# Designing a minibinder for a Chloroflexota sigma factor

The target is a sigma-70 family RNA polymerase sigma factor from Chloroflexota.

Target sequence: MTKSDDGPQHELLARIQAGDTAAVMAAYEQHFDSLYRYVRLRVAQPELAEDIVSDVFVTLLDCVGQPCAPKTHLRGWLFKVARSQLSVHGNTRLTLAWDALEDWMPALTETNPEHTLGDVIDRQRLHHALQMLNNDHREVLLLRFGHQFSLQETADALDKSVSSVKSIQFRALQNLRQIMKPDGAVADPQDDAAEDDHQPQKGGALWNSRS

Starting binder: MSLKEQIEVTKARLAAILKSLPEAEQAGESGEIIQSYKQQFADAARELMRLMALYEVEERRRLGLPPP

Predicted starting complex, target first:
């Protein structure tokens, strides 16, 4: 658990709830870049993405000191508003453009100049696998791993329970592993075909243990 | 004016709008005036995003790093 995120984020949230409009500037400075990258995955025009992100902060400004203000996690709330704004502009279907995902890929993958060709092959498999997931699965993985959201922040952003996010994440990772299997390299593990519930498995699946 | 100075001026403008808007609302200014402040905020926020992106590109080039 990173110590810096909890302290400033909690203070900022309290200021917003108390009606302190000056806190909106600090919220903007902390979060505009991650919001912009999130929106750009769904919007080809940079100007439209900038408009959507600025409108998120206008919405925050309107909610300062109001019942609509963020309650638990500022970042989750901001992303929830961004998702609503994307819906208004007709971007409800997350069709990841190859170009937009490529801009985001360094955050998802280890980079080493000496491994560039191998990395390209792995990136294409990851990109394809992400496009094959349903929207809920893709959103959970992108927020959790692409933006390093906590489970609670993801739940806030997607307007879901933490329990639902955990279940979706578990299934999304299973599906991703299945799609990304190397050709002919692995006899099919029958446990993937038999597992349709959210059984907690202690086996070395460490994707969500980094909290 | 340098990019860094333009960023600071734009931040100051955002801060001023954020101070003025609740005062205008409390003073009972017209909805047209209130909407003008919100539009000014949106415009300045957009400009700040643009300026900060340009600044990052210049800083990376100065340091010999690839663009973001």
């Amino acid at each position: 658990m990173t110590k810096s995120d909890d302290g400033p984020q909690h203070e900022l949230l309290a200021r917003i709830q108390a009606g302190d409009t000056a806190a909106v500037m600090a919220a903007y400075e902390q979060h505009f870049d991650s919001l912009y990258r999130y929106v750009r995955l769904r919007v080809a025009q940079p100007e439209l993405a900038e408009d959507i992100v600025s409108d998120v902060f206008v919405t925050l400004l309107d909610c300062v000191g109001q019942p609509c203000a963020p309650k638990t996690h500022l970042r989750g709330w901001l992303f929830k508003v961004a998702r609503s704004q994307l819906s208004v502009h007709g971007n409800t279907r997350l069709t990841l453009a190859w170009d937009a995902l490529e801009d985001w890929m360094p955050a998802l993958t280890e980079t080493n100049p000496e491994h560039t060709l191998g990395d390209v092959i792995d990136r294409q498999r990851l990109h394809h696998a992400l496009q094959m997931l349903n929207n809920d699965h893709r959103e959970v993985l992108l927020l959790r791993f692409g933006h390093q959201f906590s489970l609670q922040e993801t739940a806030d952003a997607l307007d879901k329970s933490v329990s639902s996010v955990k279940s979706i994440q578990f299934r999304a990772l299973q599906n991703l592993r299945q799609i990304m299997k190397p050709d002919g390299a692995v006899a099919d593990p029958q446990d993937d075909a038999a597992e349709d519930d959210h059984q907690p498995q202690k086996g070395g699946a460490l994707w969500n243990s980094r909290s | 004016m340098s990019l860094k100075e333009q960023i600071e001026v734009t931040k100051a403008r955002l801060a001023a709008i954020l101070k003025s808007l609740p005062e205008a609302e409390q003073a009972g200014e017209s909805g047209e005036i209130i909407q003008s402040y919100k539009q000014q905020f949106a415009d300045a926020a957009r400009e700040l995003m643009r300026l900060m992106a340009l600044y990052e590109v210049e800083e990376r080039r100065r340091l010999g790093l690839p663009p973001p």

All structures and binding effects described here are computed, and none has been measured.

## The first helix at the target's Thr21

The first mutant has tryptophan in place of the binder's Pro22, and predicted affinity decreases sharply. In the starting design, our initial template, this proline rests against the target's Thr21. The mutant yields no reliable complex, so bulk is only a possible explanation.

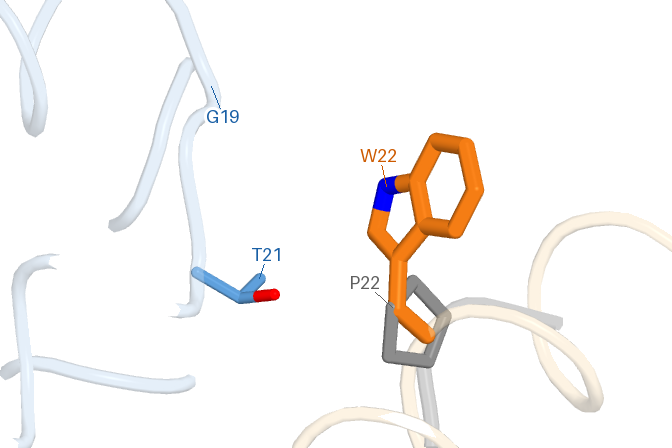
Tryptophan in place of Pro22, overlaid on the template's pose near target Gly19 and Thr21, with the old side chain gray, the new one orange and the target blue. Here and below, any dashes link polar atoms that lie close in one sampled model; the discussion ignores those that don't recur across predictions.

Lysine in place of Pro22 is predicted to be strongly deleterious. A compact ring beside the target's Thr21 becomes a long, charged chain, but the binder's placement is too uncertain to show what goes wrong.

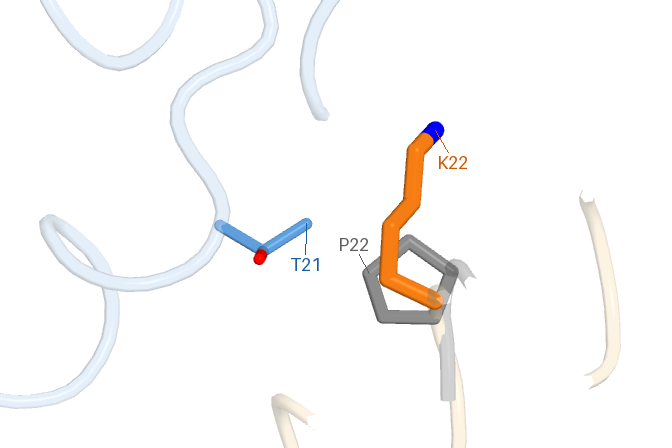
Lysine in place of Pro22, overlaid on the template's pose near target Thr21.

With isoleucine in place of Pro22, predicted affinity falls steeply, again without a trustworthy complex. A nonpolar side chain alone is apparently not enough to reproduce proline's fit against the target's Thr21.

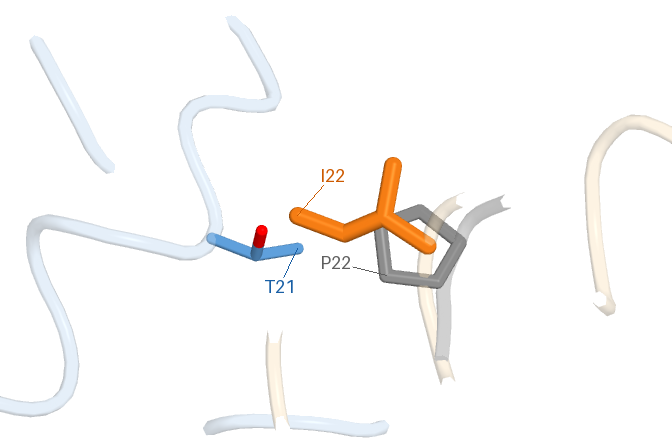
Isoleucine in place of Pro22, overlaid on the template's pose near target Thr21.

## The second helix and its charged neighbors

Glutamine in place of Met49, on the binder's second helix, is predicted to be highly deleterious. Methionine nestles among the target's Phe32, Glu50, Val53 and Ser54, with a backbone hydrogen bond to Tyr28. In the mutant the binder shifts, leaving glutamine grazing the target's Gly19 and Thr21 and breaking the salt bridge from binder Lys11 to target Glu29. A polar amide probably makes a poor anchor in this partly hydrophobic site.

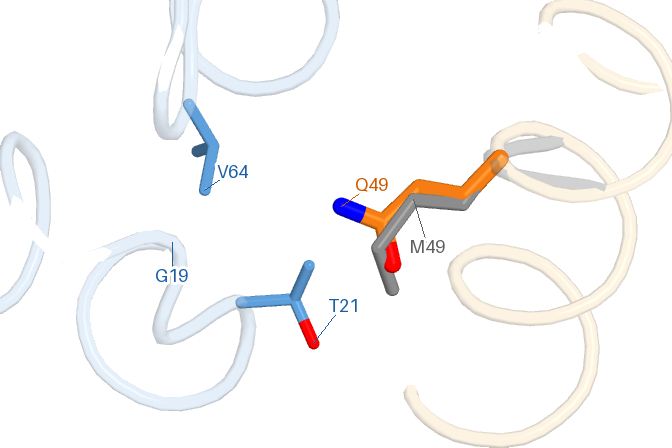
Glutamine in place of Met49, with the old binder overlaid on the new pose near target Gly19, Thr21 and Val64.

Arginine in place of the binder's Lys38 brings a large decrease in predicted affinity. Lysine forms a salt bridge with the target's Asp62. Arginine keeps the positive charge, yet no dependable complex emerges; its broader tip may fit less well.

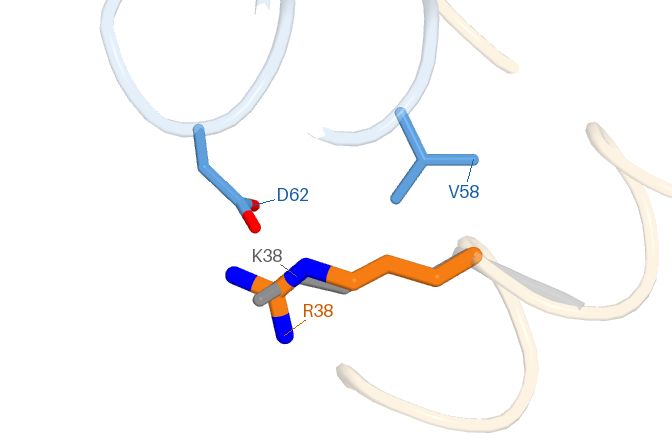
Arginine in place of Lys38, overlaid on the template's pose near target Val58 and Asp62.

Glutamate in place of the binder's Arg46 is predicted to be severely deleterious. Arginine lies against the target's Glu50 and makes a salt bridge with Asp51. The mutant's position is uncertain, but giving up a positive charge beside two acids is a plausible cause, perhaps compounded by repulsion.

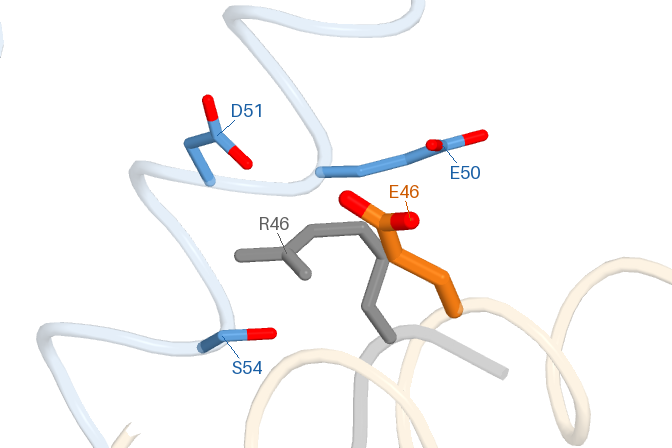
Glutamate in place of Arg46, with target Glu50, Asp51 and Ser54.

## The first helix along Thr21 and Met25

Putting asparagine in place of the binder's Pro22 lowers predicted affinity substantially. Asparagine only brushes the target's Thr21, where proline sits snugly. Elsewhere, binder Leu18 trades its backbone hydrogen bond to that threonine for packing, and binder Phe41 loses touch with target Val24 and Val58. The short amide may offer too little contact.

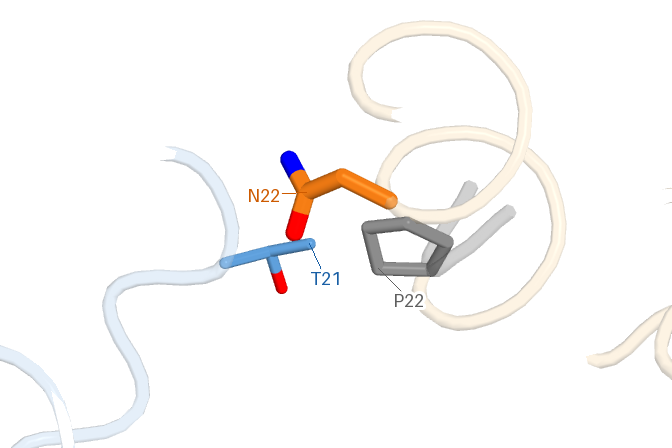
Asparagine in place of Pro22, beside target Thr21.

Phenylalanine in place of the binder's Leu18 is predicted to be strongly deleterious. Leucine fits among the target's Val24, Met25 and Leu61. The ring is hydrophobic too but may be too large, although the modelled complex is too uncertain to confirm this.

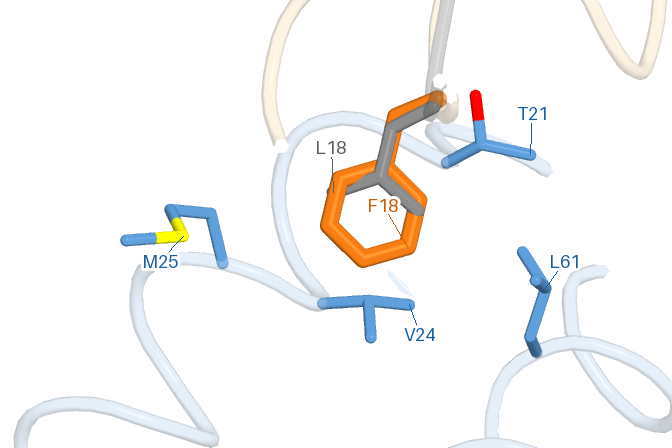
Phenylalanine in place of Leu18, overlaid on the template's pose near target Thr21, Val24, Met25 and Leu61.

Glutamine in place of the binder's Pro22 is predicted to be beneficial, and this mutant becomes the template. Like proline, glutamine lies against the target's Thr21. Binder Leu18 again swaps its hydrogen bond to that threonine for packing, while binder Phe41 loses target Val58. These contacts do not fully explain the gain, but glutamine may offer more reach than asparagine without lysine's charge or the hydrophobic bulk of tryptophan and isoleucine.

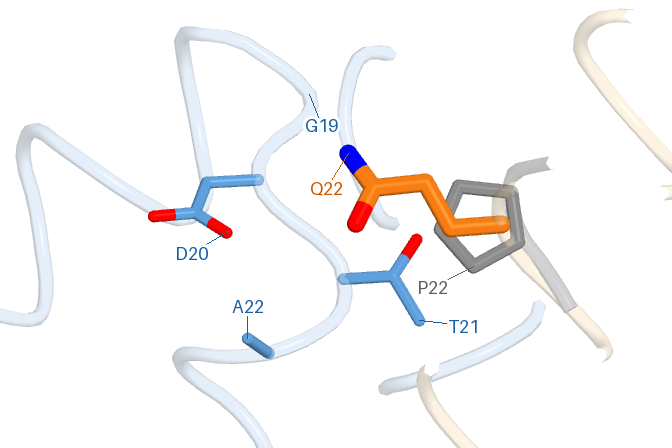
Glutamine in place of Pro22, with the old binder overlaid on the new pose near target Asp20, Thr21 and Ala22.

## The second helix and the tail

With serine in place of the binder's Ala42, predicted affinity decreases. Alanine makes only glancing contact with the target's Ser54 and Val58. Serine gains a backbone hydrogen bond with Ser54, but binder Met49 loses its contact with that same residue, so the new bond may cost more than it returns.

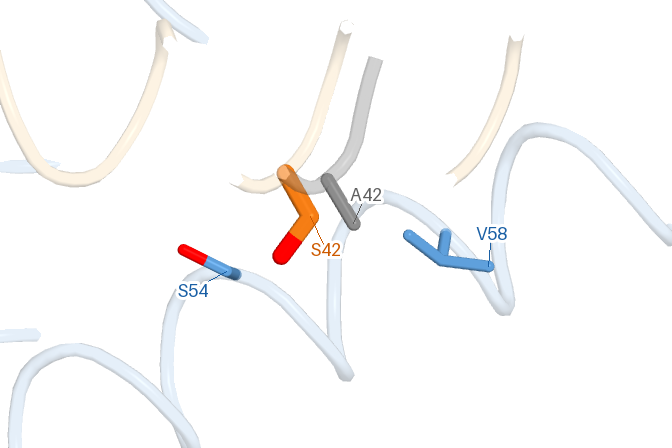
Serine in place of Ala42, with target Ser54 and Val58.

Tyrosine in place of the binder's Arg46 is predicted to be very deleterious. A neutral ring cannot make the salt bridge to the target's Asp51, and the binder finds no convincing placement. Together with the glutamate mutant, this suggests that the positive charge itself matters.

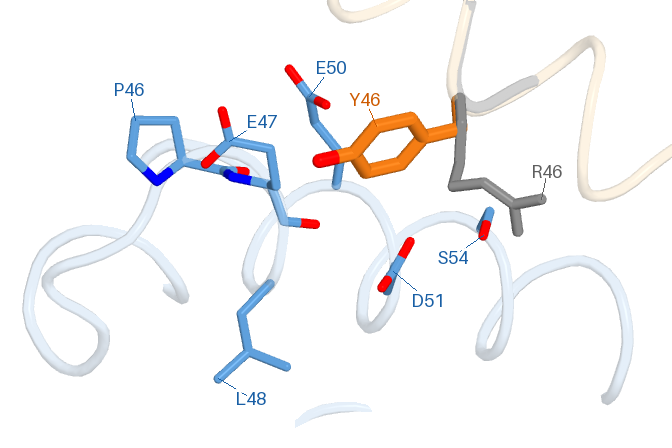
Tyrosine in place of Arg46, overlaid on the template's pose near target Glu47, Glu50, Asp51 and Ser54.

Predicted affinity drops a long way with tyrosine in place of the binder's Met49. Tyrosine keeps the target's Phe32 and Glu50, reaches Tyr36 and makes a backbone hydrogen bond to Tyr28, but gives up Val53 and Ser54. Binder Met52 also loses its hold on target Phe32. The site seems to favor a chain that is both flexible and nonpolar, which neither tyrosine nor glutamine supplies.

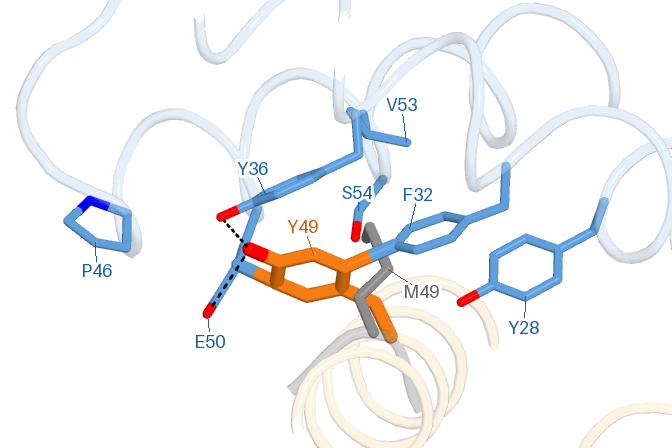
Tyrosine in place of Met49, with target Tyr28, Phe32, Tyr36, Glu50, Val53 and Ser54.

At the tip of the binder's tail, tyrosine in place of Pro68 is predicted to be strongly deleterious. Proline has no lasting contact with the target, whereas tyrosine leans against its Arg37. That added contact does not explain the loss.

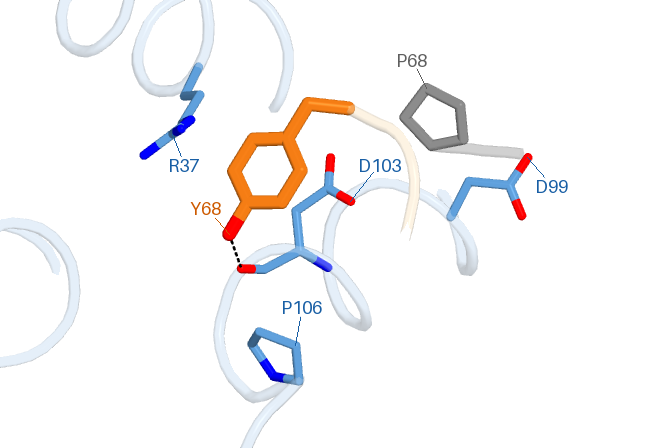
Tyrosine in place of Pro68, with target Arg37, Asp99, Asp103 and Pro106.

## The margins of the first helix

Lysine in place of the binder's Ala15 greatly decreases predicted affinity. Alanine just skims the target's Met25, and the mutant gives no credible complex. A long, charged chain may be hard to accommodate beside that hydrophobic residue.

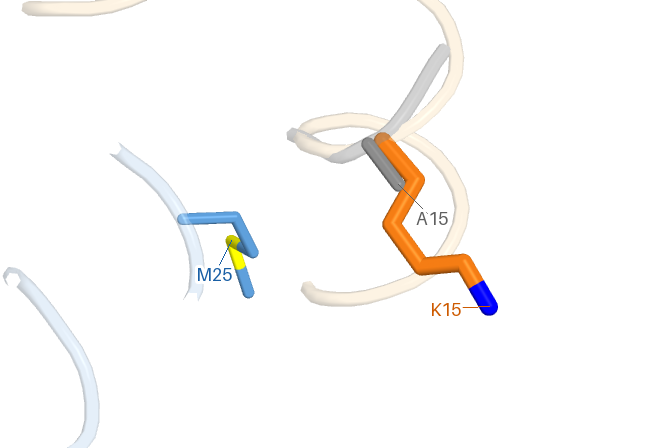
Lysine in place of Ala15, overlaid on the template's pose near target Met25.

Valine in place of the binder's Glu25 is predicted to be markedly deleterious. Glutamate lightly touches the target's Thr21, while valine makes no consistent contact; binder Lys38 picks up target Val58. Such small changes hardly account for the outcome, though valine's poor fit in helices could contribute.

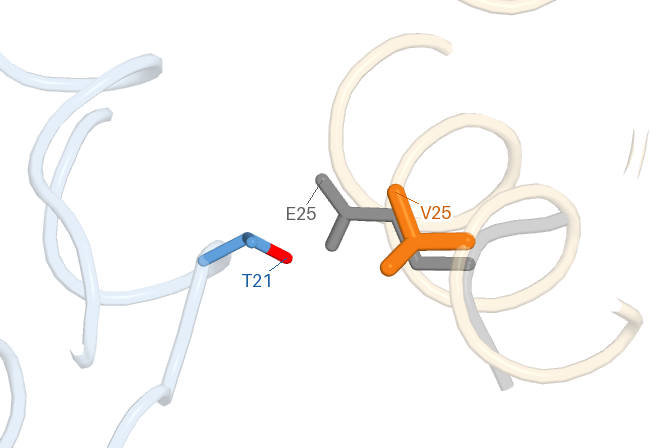
Valine in place of Glu25, near target Thr21.

## Around the target's Tyr28 and Leu61

With histidine in place of Leu48 on the binder's second helix, predicted affinity increases, and the replacement joins Gln22 in the template. Leucine simply rests against the target's Tyr28. Histidine keeps that contact, adds a hydrogen bond to it and also reaches Phe32, so a small polar ring seems well suited to this aromatic pair.

The first helix adjusts too: binder Leu14 meets target Tyr28, binder Ala15 settles against target Met25, and binder Gln22 hydrogen-bonds to target Asp20. In exchange, the binder's Lys11, Leu18 and Phe41 lose their packing against the target's Met25, Thr21 and Val24, respectively.

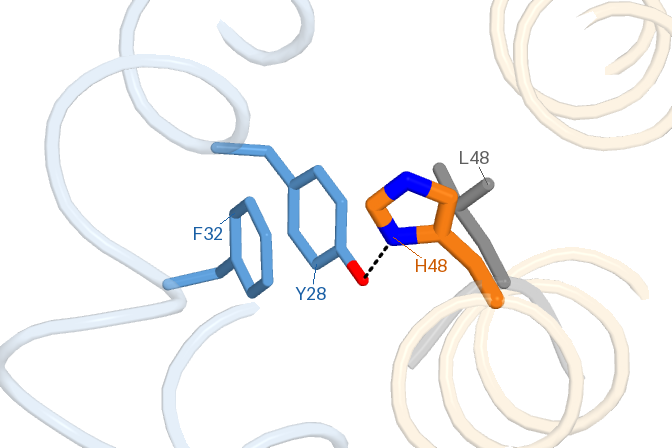
Histidine in place of Leu48, with target Tyr28 and Phe32.

Tryptophan in place of the binder's Phe41 is predicted to be neutral, so the template stays as it is. Both rings touch the target's Tyr28 and Leu61, and tryptophan adds Phe57. There appears to be room for a larger aromatic, but no clear reward.

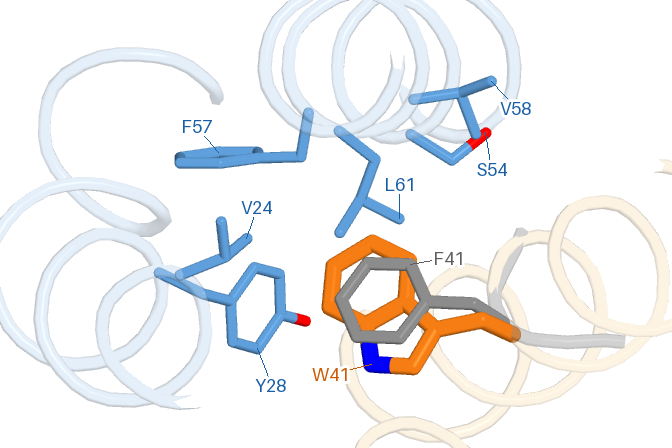
Tryptophan in place of Phe41, with target Tyr28, Phe57 and Leu61 among its neighbors.

Isoleucine in place of the binder's Leu18 leaves predicted affinity about the same and is not carried forward. It keeps the target's Met25 and Leu61 and exchanges Val24 for Thr21. Binder Met49 gains target Tyr36, while binder Lys11 loses its salt bridge to target Glu29. Unlike phenylalanine, a leucine-sized aliphatic chain seems to fit here.

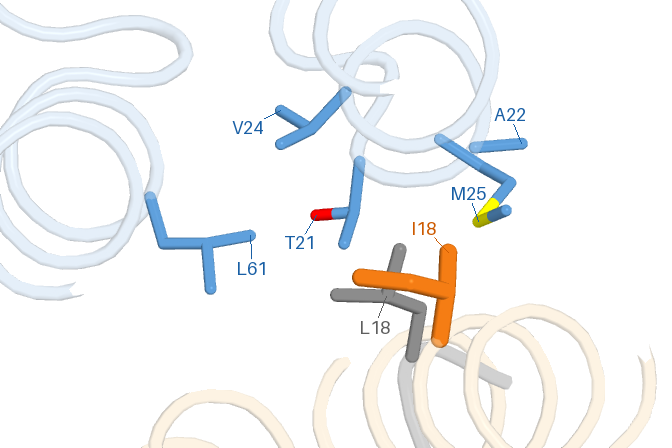
Isoleucine in place of Leu18, with target Thr21, Val24, Met25 and Leu61.

## What this target wants

The best design carries glutamine in place of Pro22 and histidine in place of Leu48. Its complex is confidently modelled, and its predicted affinity is far higher than the starting binder's.

Final binder: MSLKEQIEVTKARLAAILKSLQEAEQAGESGEIIQSYKQQFADAAREHMRLMALYEVEERRRLGLPPP

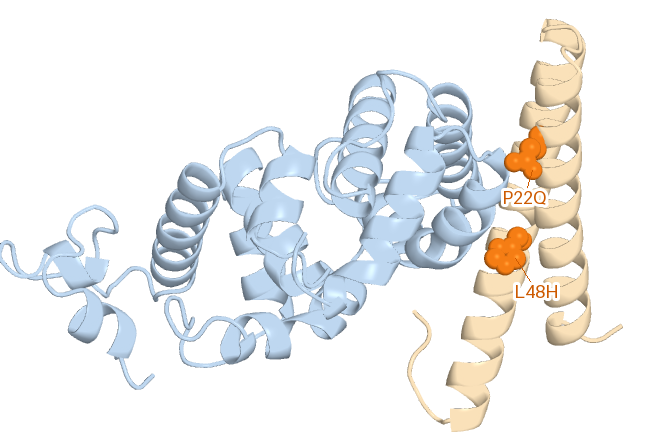
The final complex, with the target pale blue, the binder pale orange and the replaced side chains as orange spheres.

The predictions favor a closely fitted hydrophobic core. The binder needs leucine or isoleucine at position 18, against the target's Met25 and Leu61, and methionine at 49, against its Phe32 and Val53. Either phenylalanine or tryptophan serves at 41, and small alanines are preferred at 15 and 42.

Around that core, the predictions favor specific polar partners: binder His48 with target Tyr28, binder Gln22 with target Asp20 and Thr21, and binder Glu25, which hydrogen-bonds to that threonine in the final model. Binder Lys38 and Arg46 are best kept for their salt bridges to target Asp62 and Asp51.

The modelled results argue against removing the positive charge at binder position 46, putting rings at 18 or 49, or making 15 or 49 polar. They also warn against trusting chemical similarity, as with arginine for Lys38 or asparagine rather than glutamine at 22, and against assuming that one more contact means higher predicted affinity.